Scientist: The target is a BON domain-containing protein from Nocardioides.

Target sequence: MNDIQLERRLERALIDDDRTHEMGVRVVVAGGRVVASGEVASEERRQAVIAVICEAEPGLPVADQLTLATPDASPPSGHERITPPLQ

Starting binder: SKEKKKLKKKKKELKKYKKYFSPKDYEKFKKKANQILNEFDEEPIKSKRYLKIALSFLYNFEDYIKEGFYSEKIIEKQAKLVLENIERLKEEQ

Predicted structure:
Amino acid sequence: MNDIQLERRLERALIDDDRTHEMGVRVVVAGGRVVASGEVASEERRQAVIAVICEAEPGLPVADQLTLATPDASPPSGHERITPPLQ
Amino acid sequence: SKEKKKLKKKKKELKKYKKYFSPKDYEKFKKKANQILNEFDEEPIKSKRYLKIALSFLYNFEDYIKEGFYSEKIIEKQAKLVLENIERLKEEQ
């Protein structure tokens, strides 16, 4: 399997896996390692992404270049967040 | 299919979050989600891959809600990722 085929396989695994369902992560296979990049919503998702990759390709080290999403709001002089109602 | 049932169930669960959006923001989300998901439902022979992408949209959006992100920009970003992944599937097949 060449590097491009492996990259696509790993990206597909991230979409398919119930722990991740992640479309925004890109995988580059180069220099004998797997580099994962992109933005994810939470640290839990970041860790799940790395776990899925490690399970799918246990023979290569994984370089984690993921970032966590931050609020996209400009300085919020008002409020943009809606507090969940008490159930 | 199994994926289609999961998608319908997940769509119903997202209704529980209506209270967390302004009415305008929720209607924009619902319109974009339905627009994307209707394309998956209009053809009786839909690939399993397409349904997985639709599920990813809903799960990722749920994660953003849990982290407190309720913005139109997040909705648009996730919708764009769906379209990009659909195009990628068409080119690979």

Colleague: Every structure and effect on binding here is a computed prediction, not a measurement.

Scientist: Would you rate the binder changes Glu67Gln + Tyr70Ile + Asn85Trp as positive, negative or null for affinity?

Colleague: Null, the predictions say, so the start remains the working design. In binder helix 4, Trp85 keeps asparagine's hydrogen bond to the target's Met23 backbone and packs against Glu11, Arg12, Ile15 and Met23. Perhaps losses offset that: Gln67 leaves target Ala41, and binder Ser56 loses its bond to the target's Ile15 backbone.

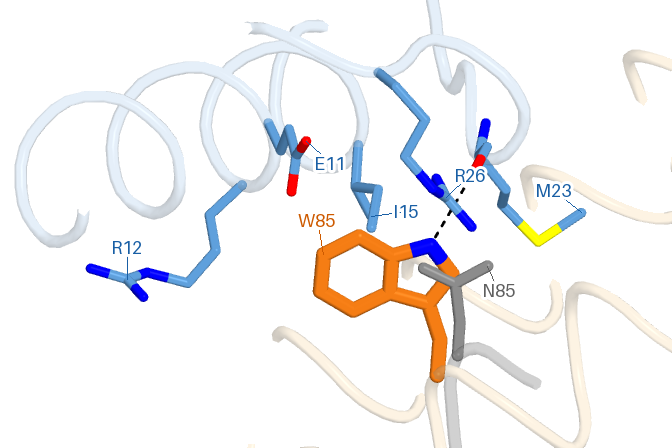
Asn85Trp beside target Glu11, Arg12, Ile15 and Met23, with the old side chain gray, the new orange and target residues blue. Dashes in these pictures mark polar contacts in a single prediction; only those that persist from model to model count as bonds in the text.

Scientist: Would Tyr20Phe + Arg49Leu + Phe69Ile + Lys77Leu tighten or loosen the grip?

Colleague: Loosen it, as modelled, and no reliable pose emerges. The leucines cannot replace the salt bridges from Arg49 to target Asp16 and from Lys77 to target Glu39, though no single change can be blamed.

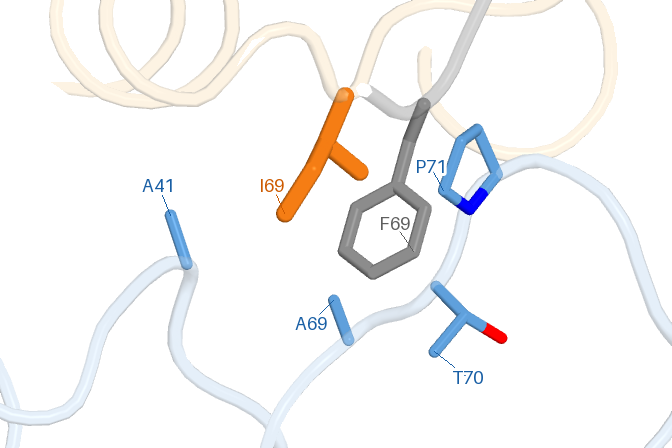
Phe69Ile near target Ala69, Thr70 and Pro71.

Scientist: Where does Arg49Phe + Lys77Arg land relative to the working design?

Colleague: Below it in the predictions, with the binder's placement uncertain. The same salt-bridging positions change, although arginine keeps the charge at 77. Either change could be responsible.

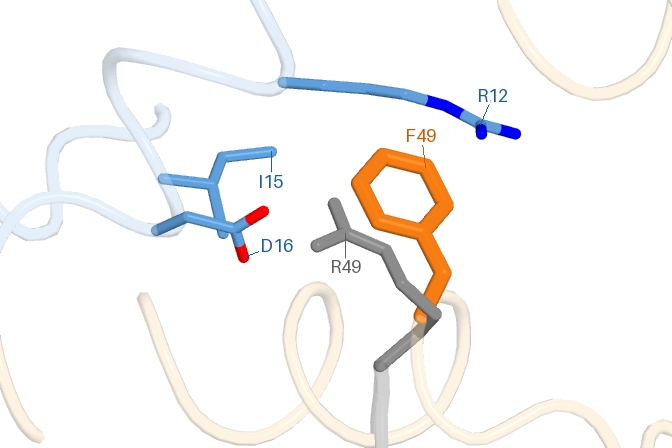
Arg49Phe beside target Arg12, Ile15 and Asp16.

Scientist: Is Gly68Asp + Phe69Ile + Lys77Tyr worth synthesizing for tighter binding?

Colleague: No, it is predicted to bind worse and finds no convincing pose. Binder loop residue Phe69 originally rests on target Ala69, Thr70 and Pro71. Lys77 is the common thread in these setbacks, suggesting its pairing with target Glu39 matters.

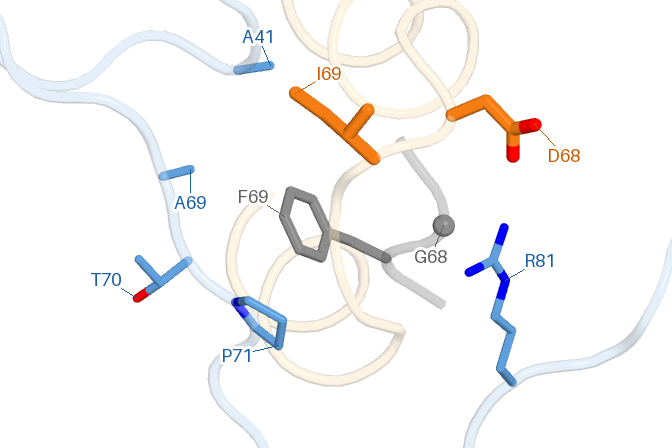
Phe69Ile + Gly68Asp, overlaid on the earlier pose, near target Ala41, Thr70 and Pro71.

Scientist: I'm considering ordering Lys52Phe + Phe57Glu. Does it bind better or worse?

Colleague: Worse, by prediction, with no dependable pose. In binder helix 3, Lys52 lies against target Asp16 and Phe57 grazes target Met23. Removing a positive charge beside an acid and adding a negative one near methionine could both hurt.

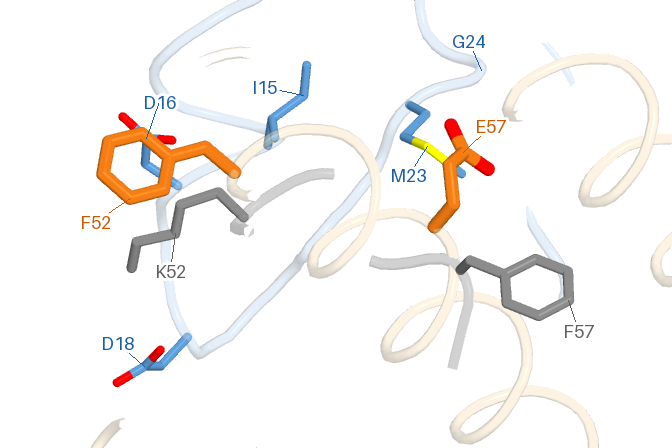
Lys52Phe + Phe57Glu, overlaid on the earlier pose, near target Asp16 and Met23.

Scientist: How do you rate Phe21Leu + Arg49Phe + Asp63Tyr + Glu67Gln?

Colleague: Strongly positive for predicted affinity, and it becomes the working design. Phe49 gives up the bridge to target Asp16 but escapes charge repulsion with Arg12, packing on that residue and Ile15. Tyr63 trades a bridge to target Arg45 for packing on Arg45 and Ala41, plus a hydrogen bond to Ser42. Leu21 and Gln67 hardly engage. The rings plausibly explain the gain, which casts more suspicion on the earlier Lys77Arg.

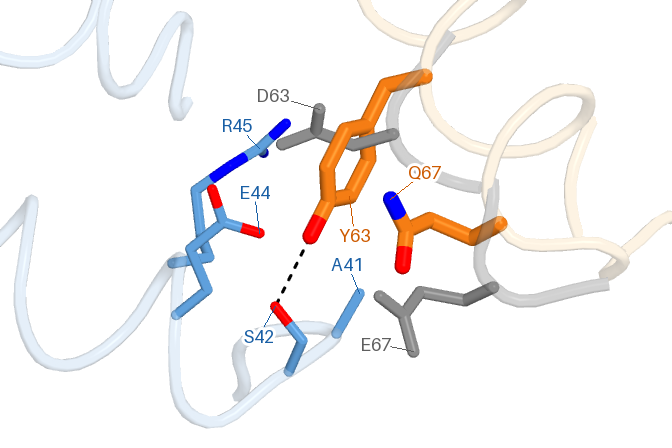
Asp63Tyr + Glu67Gln near target Ala41, Ser42, Glu44 and Arg45.

Scientist: What would Tyr17Arg + Ile53Met + Ser71Gly do to the grip?

Colleague: Loosen it, computationally. Met53 adds target Met23 to its contact with Ile15, but binder Phe49 loses Ile15, so methionine may disturb the neighboring packing. Arg17 only brushes the target, and Gly71 makes no lasting contact.

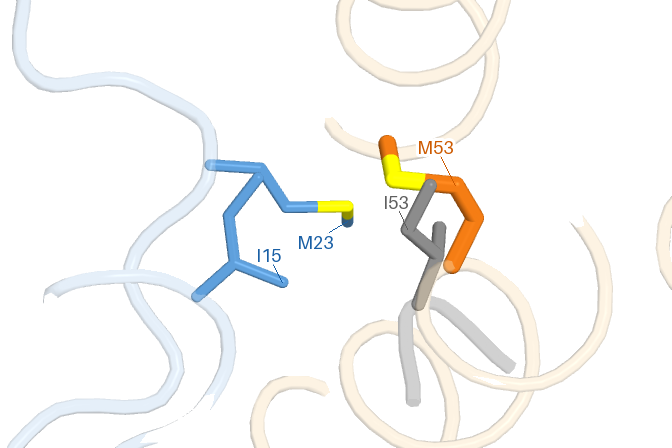
Ile53Met beside target Ile15 and Met23.

Scientist: Where does Tyr64His + Ile65Met land?

Colleague: Below the working design, as computed. His64 still packs on target Ala41, and position 65 loses only a glancing touch on target Pro84. Binder Tyr63 even gains a hydrogen bond to target Glu44, so the contacts don't explain the drop.

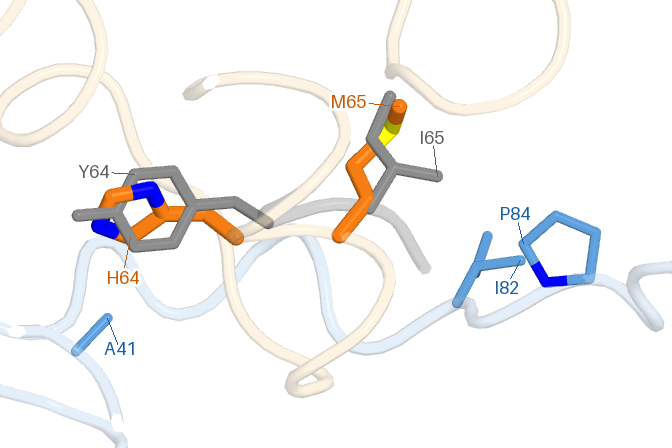
Tyr64His + Ile65Met near target Ala41, Ile82 and Pro84.

Scientist: Is Tyr20Met + Lys52Phe + Ser56Glu + Val82Trp worth making?

Colleague: No, predicted binding is far worse and the pose is unresolved. Ser56 nestles against target His21 and Met23 while bonding to the Ile15 backbone, and Val82 also meets Met23. Larger residues may crowd that patch, while Phe52 forfeits a salt bridge to target Asp16.

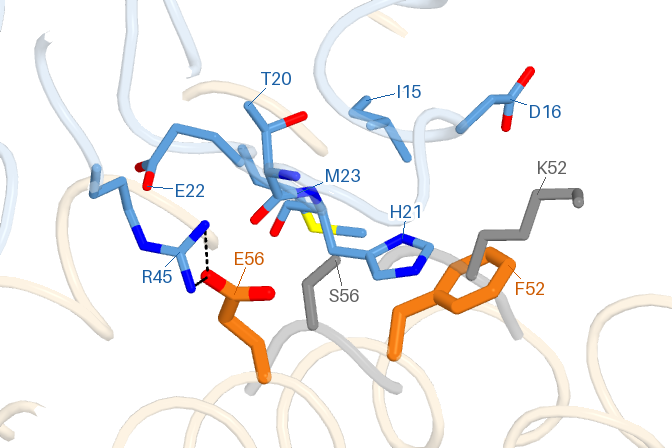
Ser56Glu + Lys52Phe near target Ile15, Asp16, His21 and Met23.

Scientist: If I order Asn38Lys + Val82Ala, should I expect better or worse binding?

Colleague: Better, by prediction, and both changes carry forward. Position 38, in binder helix 2, has no steady contact either way, and Ala82 packs on target Met23 as valine does. A smaller side chain may fit more comfortably, but the contacts show no clear cause.

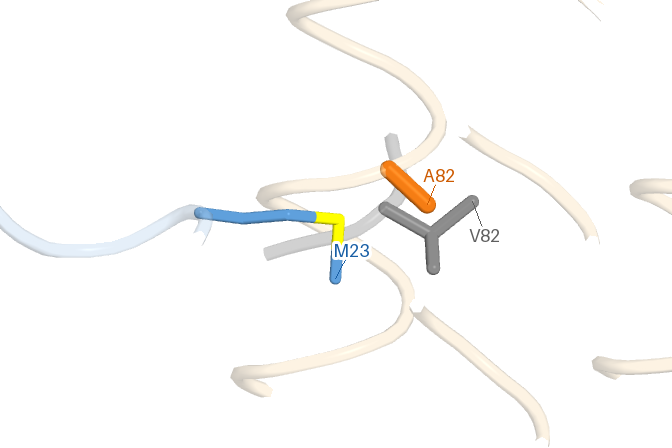
Val82Ala beside target Met23.

Scientist: Positive, negative or null for Asp25Lys + Leu55His + Tyr59Lys + Glu92Ser?

Colleague: Strongly negative, as modelled. Ser92 replaces salt bridges to target Arg8 and Arg12 with a hydrogen bond to Arg12. Lys59 still meets target His21, but without an aromatic ring. Either loss may matter, whereas Lys25 and His55 only skim the target.

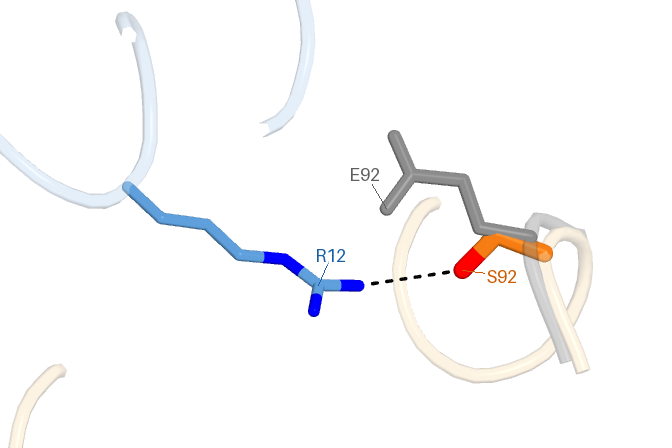
Glu92Ser beside target Arg12, with the old binder overlaid on the new pose.

Scientist: Would Ser56Thr + Leu89Trp tighten the hold?

Colleague: It is predicted to loosen it. Thr56 keeps the hydrogen bonds to target His21 and the Ile15 backbone and adds packing on Ile15, while Trp89 loses leucine's faint contact with target Arg8 and Arg12. The extra methyl at 56 may crowd the site, though the contacts leave that open.

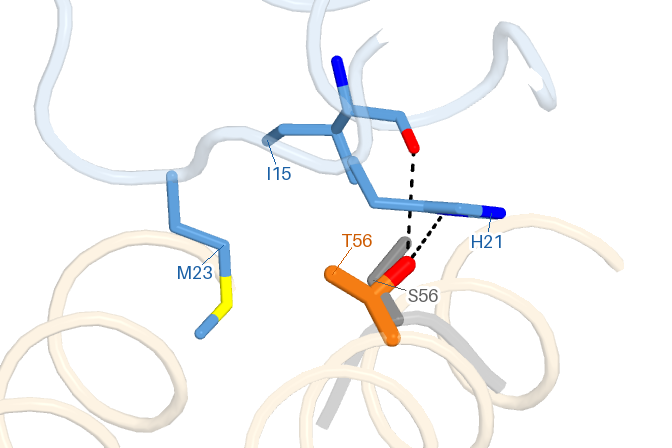
Ser56Thr among target Ile15, His21 and Met23.

Scientist: Where does Phe49Tyr + Tyr70Phe fall?

Colleague: Far below the working design in the predictions. Tyr49 keeps target Arg12 but loses Ile15, perhaps because a hydroxyl suits that nonpolar spot poorly. Phe70 loses tyrosine's packing on target Arg81 and its bond to the Ile82 backbone.

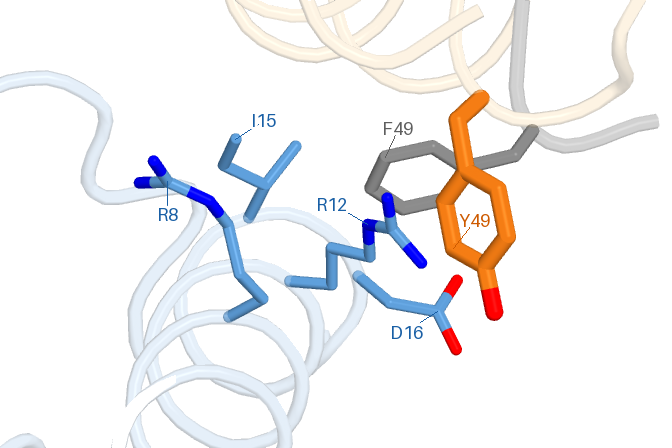
Phe49Tyr near target Arg12, Ile15 and Asp16.

Scientist: Is Phe69Lys + Tyr70Ile + Asn85Trp worth synthesizing?

Colleague: Yes, predicted binding improves, making this the working design. Where Asn85 touches only target Ile15, tryptophan spans Glu11, Arg12, Ile15 and Met23 and bonds to the Met23 backbone. Lys69 exchanges packing on target Thr70 and Pro71 for a bond to the Ala41 backbone. Ile70 sheds tyrosine's contacts, so those look dispensable here. The changes at 70 and 85 also appear in the neutral first candidate, so any benefit seems to depend on context.

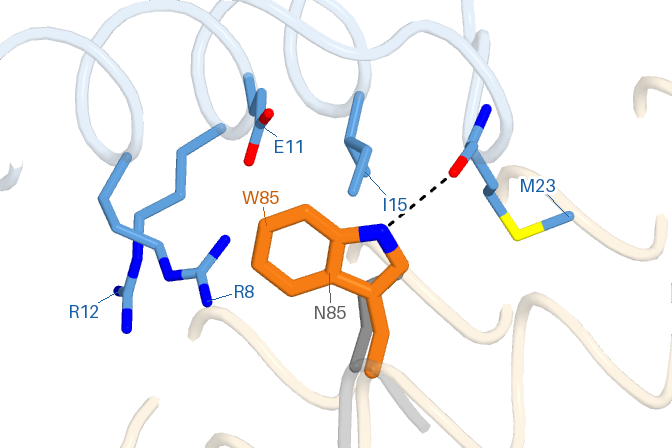
Asn85Trp against target Glu11, Arg12, Ile15 and Met23.

Scientist: Before I order Tyr59Gln + Tyr63Asn + Gln78Leu, is it better or worse?

Colleague: Much worse, computationally, with no trustworthy pose. It removes the ring of Tyr59 from target His21 and that of Tyr63 from target Ala41 and Arg45. Smaller amides probably cover those surfaces poorly, though changing Gln78, against target Met23, could contribute.

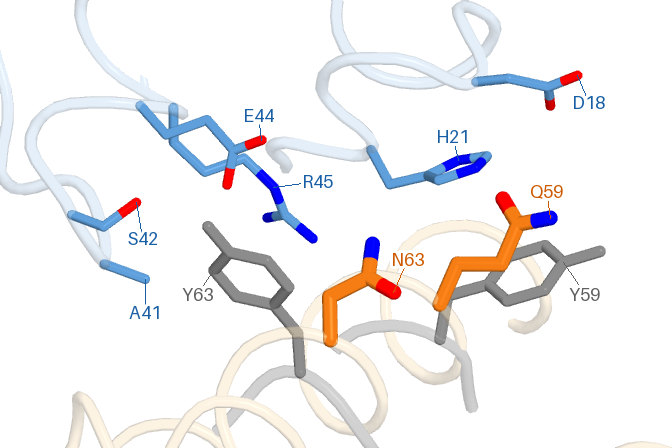
Tyr63Asn + Tyr59Gln, overlaid on the earlier pose, near target His21, Ala41 and Arg45.

Scientist: Your rating for Lys52Tyr + Leu81Thr + Glu92Ile?

Colleague: Strongly negative for predicted affinity. Positions 52 and 92 lose their salt bridges to target Asp16 and Arg12, and Thr81 keeps target Met23 but loses Gly24. The binder shifts, breaking Ser56's bond to target His21. Those charge pairs may help hold it in register.

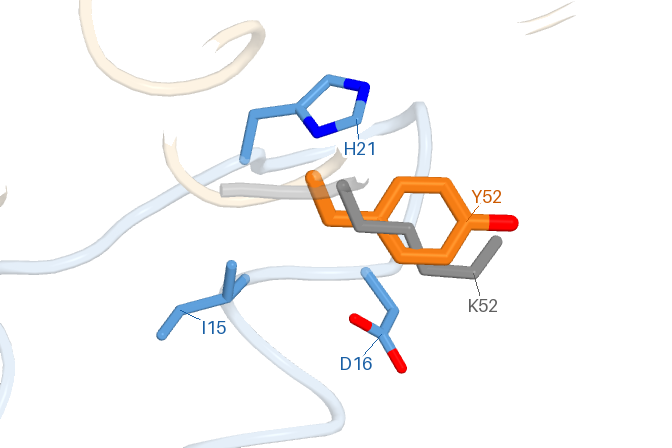
Lys52Tyr near target Ile15, Asp16 and His21.

Scientist: Would Leu21Met + Tyr63Glu + Ile70Leu + Arg88Glu tighten or loosen things?

Colleague: Neither, as modelled, so the working design stays. Glu88 turns repulsion from target Arg8 into salt bridges with Arg8 and Arg12. Glu63 keeps its bond to target Ser42 and bridges to Arg45, but loses Ala41 and Glu44. Gains and losses may cancel, with Met21 and Leu70 making no steady contact.

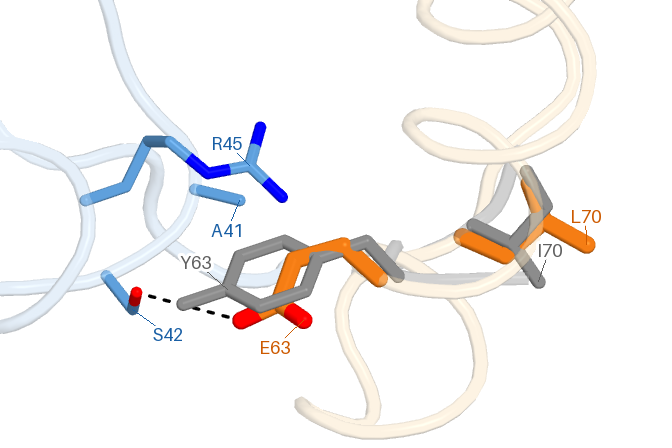
Tyr63Glu + Ile70Leu near target Ala41, Ser42 and Arg45, with the old binder overlaid on the new pose.

Scientist: And where does Ile53Tyr + Asn60Gln + Lys69His land?

Colleague: Far below, by prediction. Tyr53 still meets target Ile15, but binder Phe49 loses both Ile15 and Arg12, echoing the suspected crowding by Met53. The longer Gln60 keeps its bond to target Arg45 but swaps the His21 backbone bond for one to Glu22. His69 retains the bond to target Ala41.

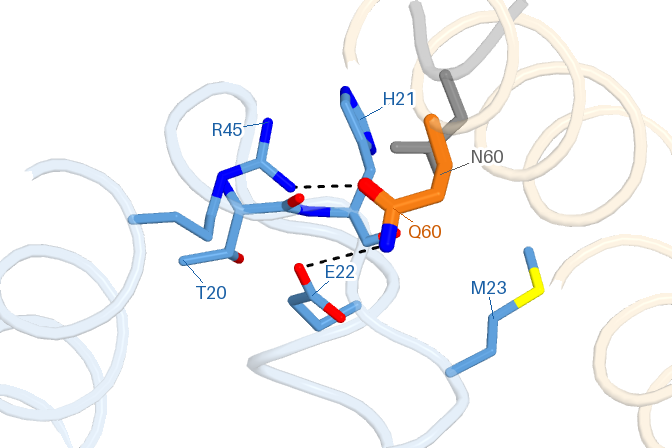
Asn60Gln near target His21, Glu22 and Arg45.

Scientist: Which design comes out best overall?

Colleague: The one carrying Phe21Leu + Asn38Lys + Arg49Phe + Asp63Tyr + Glu67Gln + Phe69Lys + Tyr70Ile + Val82Ala + Asn85Trp. It is predicted to bind far better than the start, with a confidently modelled interface.

Final binder: SKEKKKLKKKKKELKKYKKYLSPKDYEKFKKKANQILKEFDEEPIKSKFYLKIALSFLYNFEYYIKQGKISEKIIEKQAKLALEWIERLKEEQ

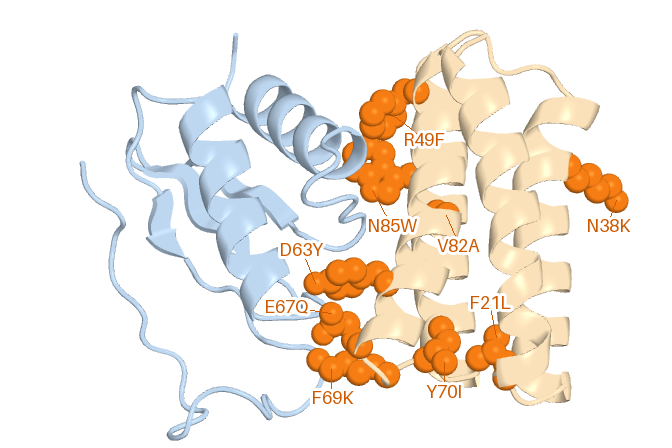
The final complex, with the target pale blue, the binder pale orange and side chains that differ from the start as orange spheres.

Scientist: So what does this target want from a binder?

Colleague: The predictions favor nonpolar packing from binder helices 3 and 4 around target Ile15 and Met23: Phe49, Ile53, Leu81, a small Ala82 and, in this setting, Trp85. They favor compact hydrogen bonders, Ser56 and Asn60, along the target's backbone at Ile15 and His21. Tyr59 covers target His21, while Tyr63 and Tyr64 cover target Ala41, although glutamate at 63 is tolerated alongside other changes. Binder Lys52, Lys77 and Glu92 complement target Asp16, Glu39 and Arg12.

The predictions disfavor disturbing those charge pairs, enlarging 53 or 56, adding a hydroxyl to Phe49 and removing the ring at 59. Every candidate combines changes, so each preference is an inference.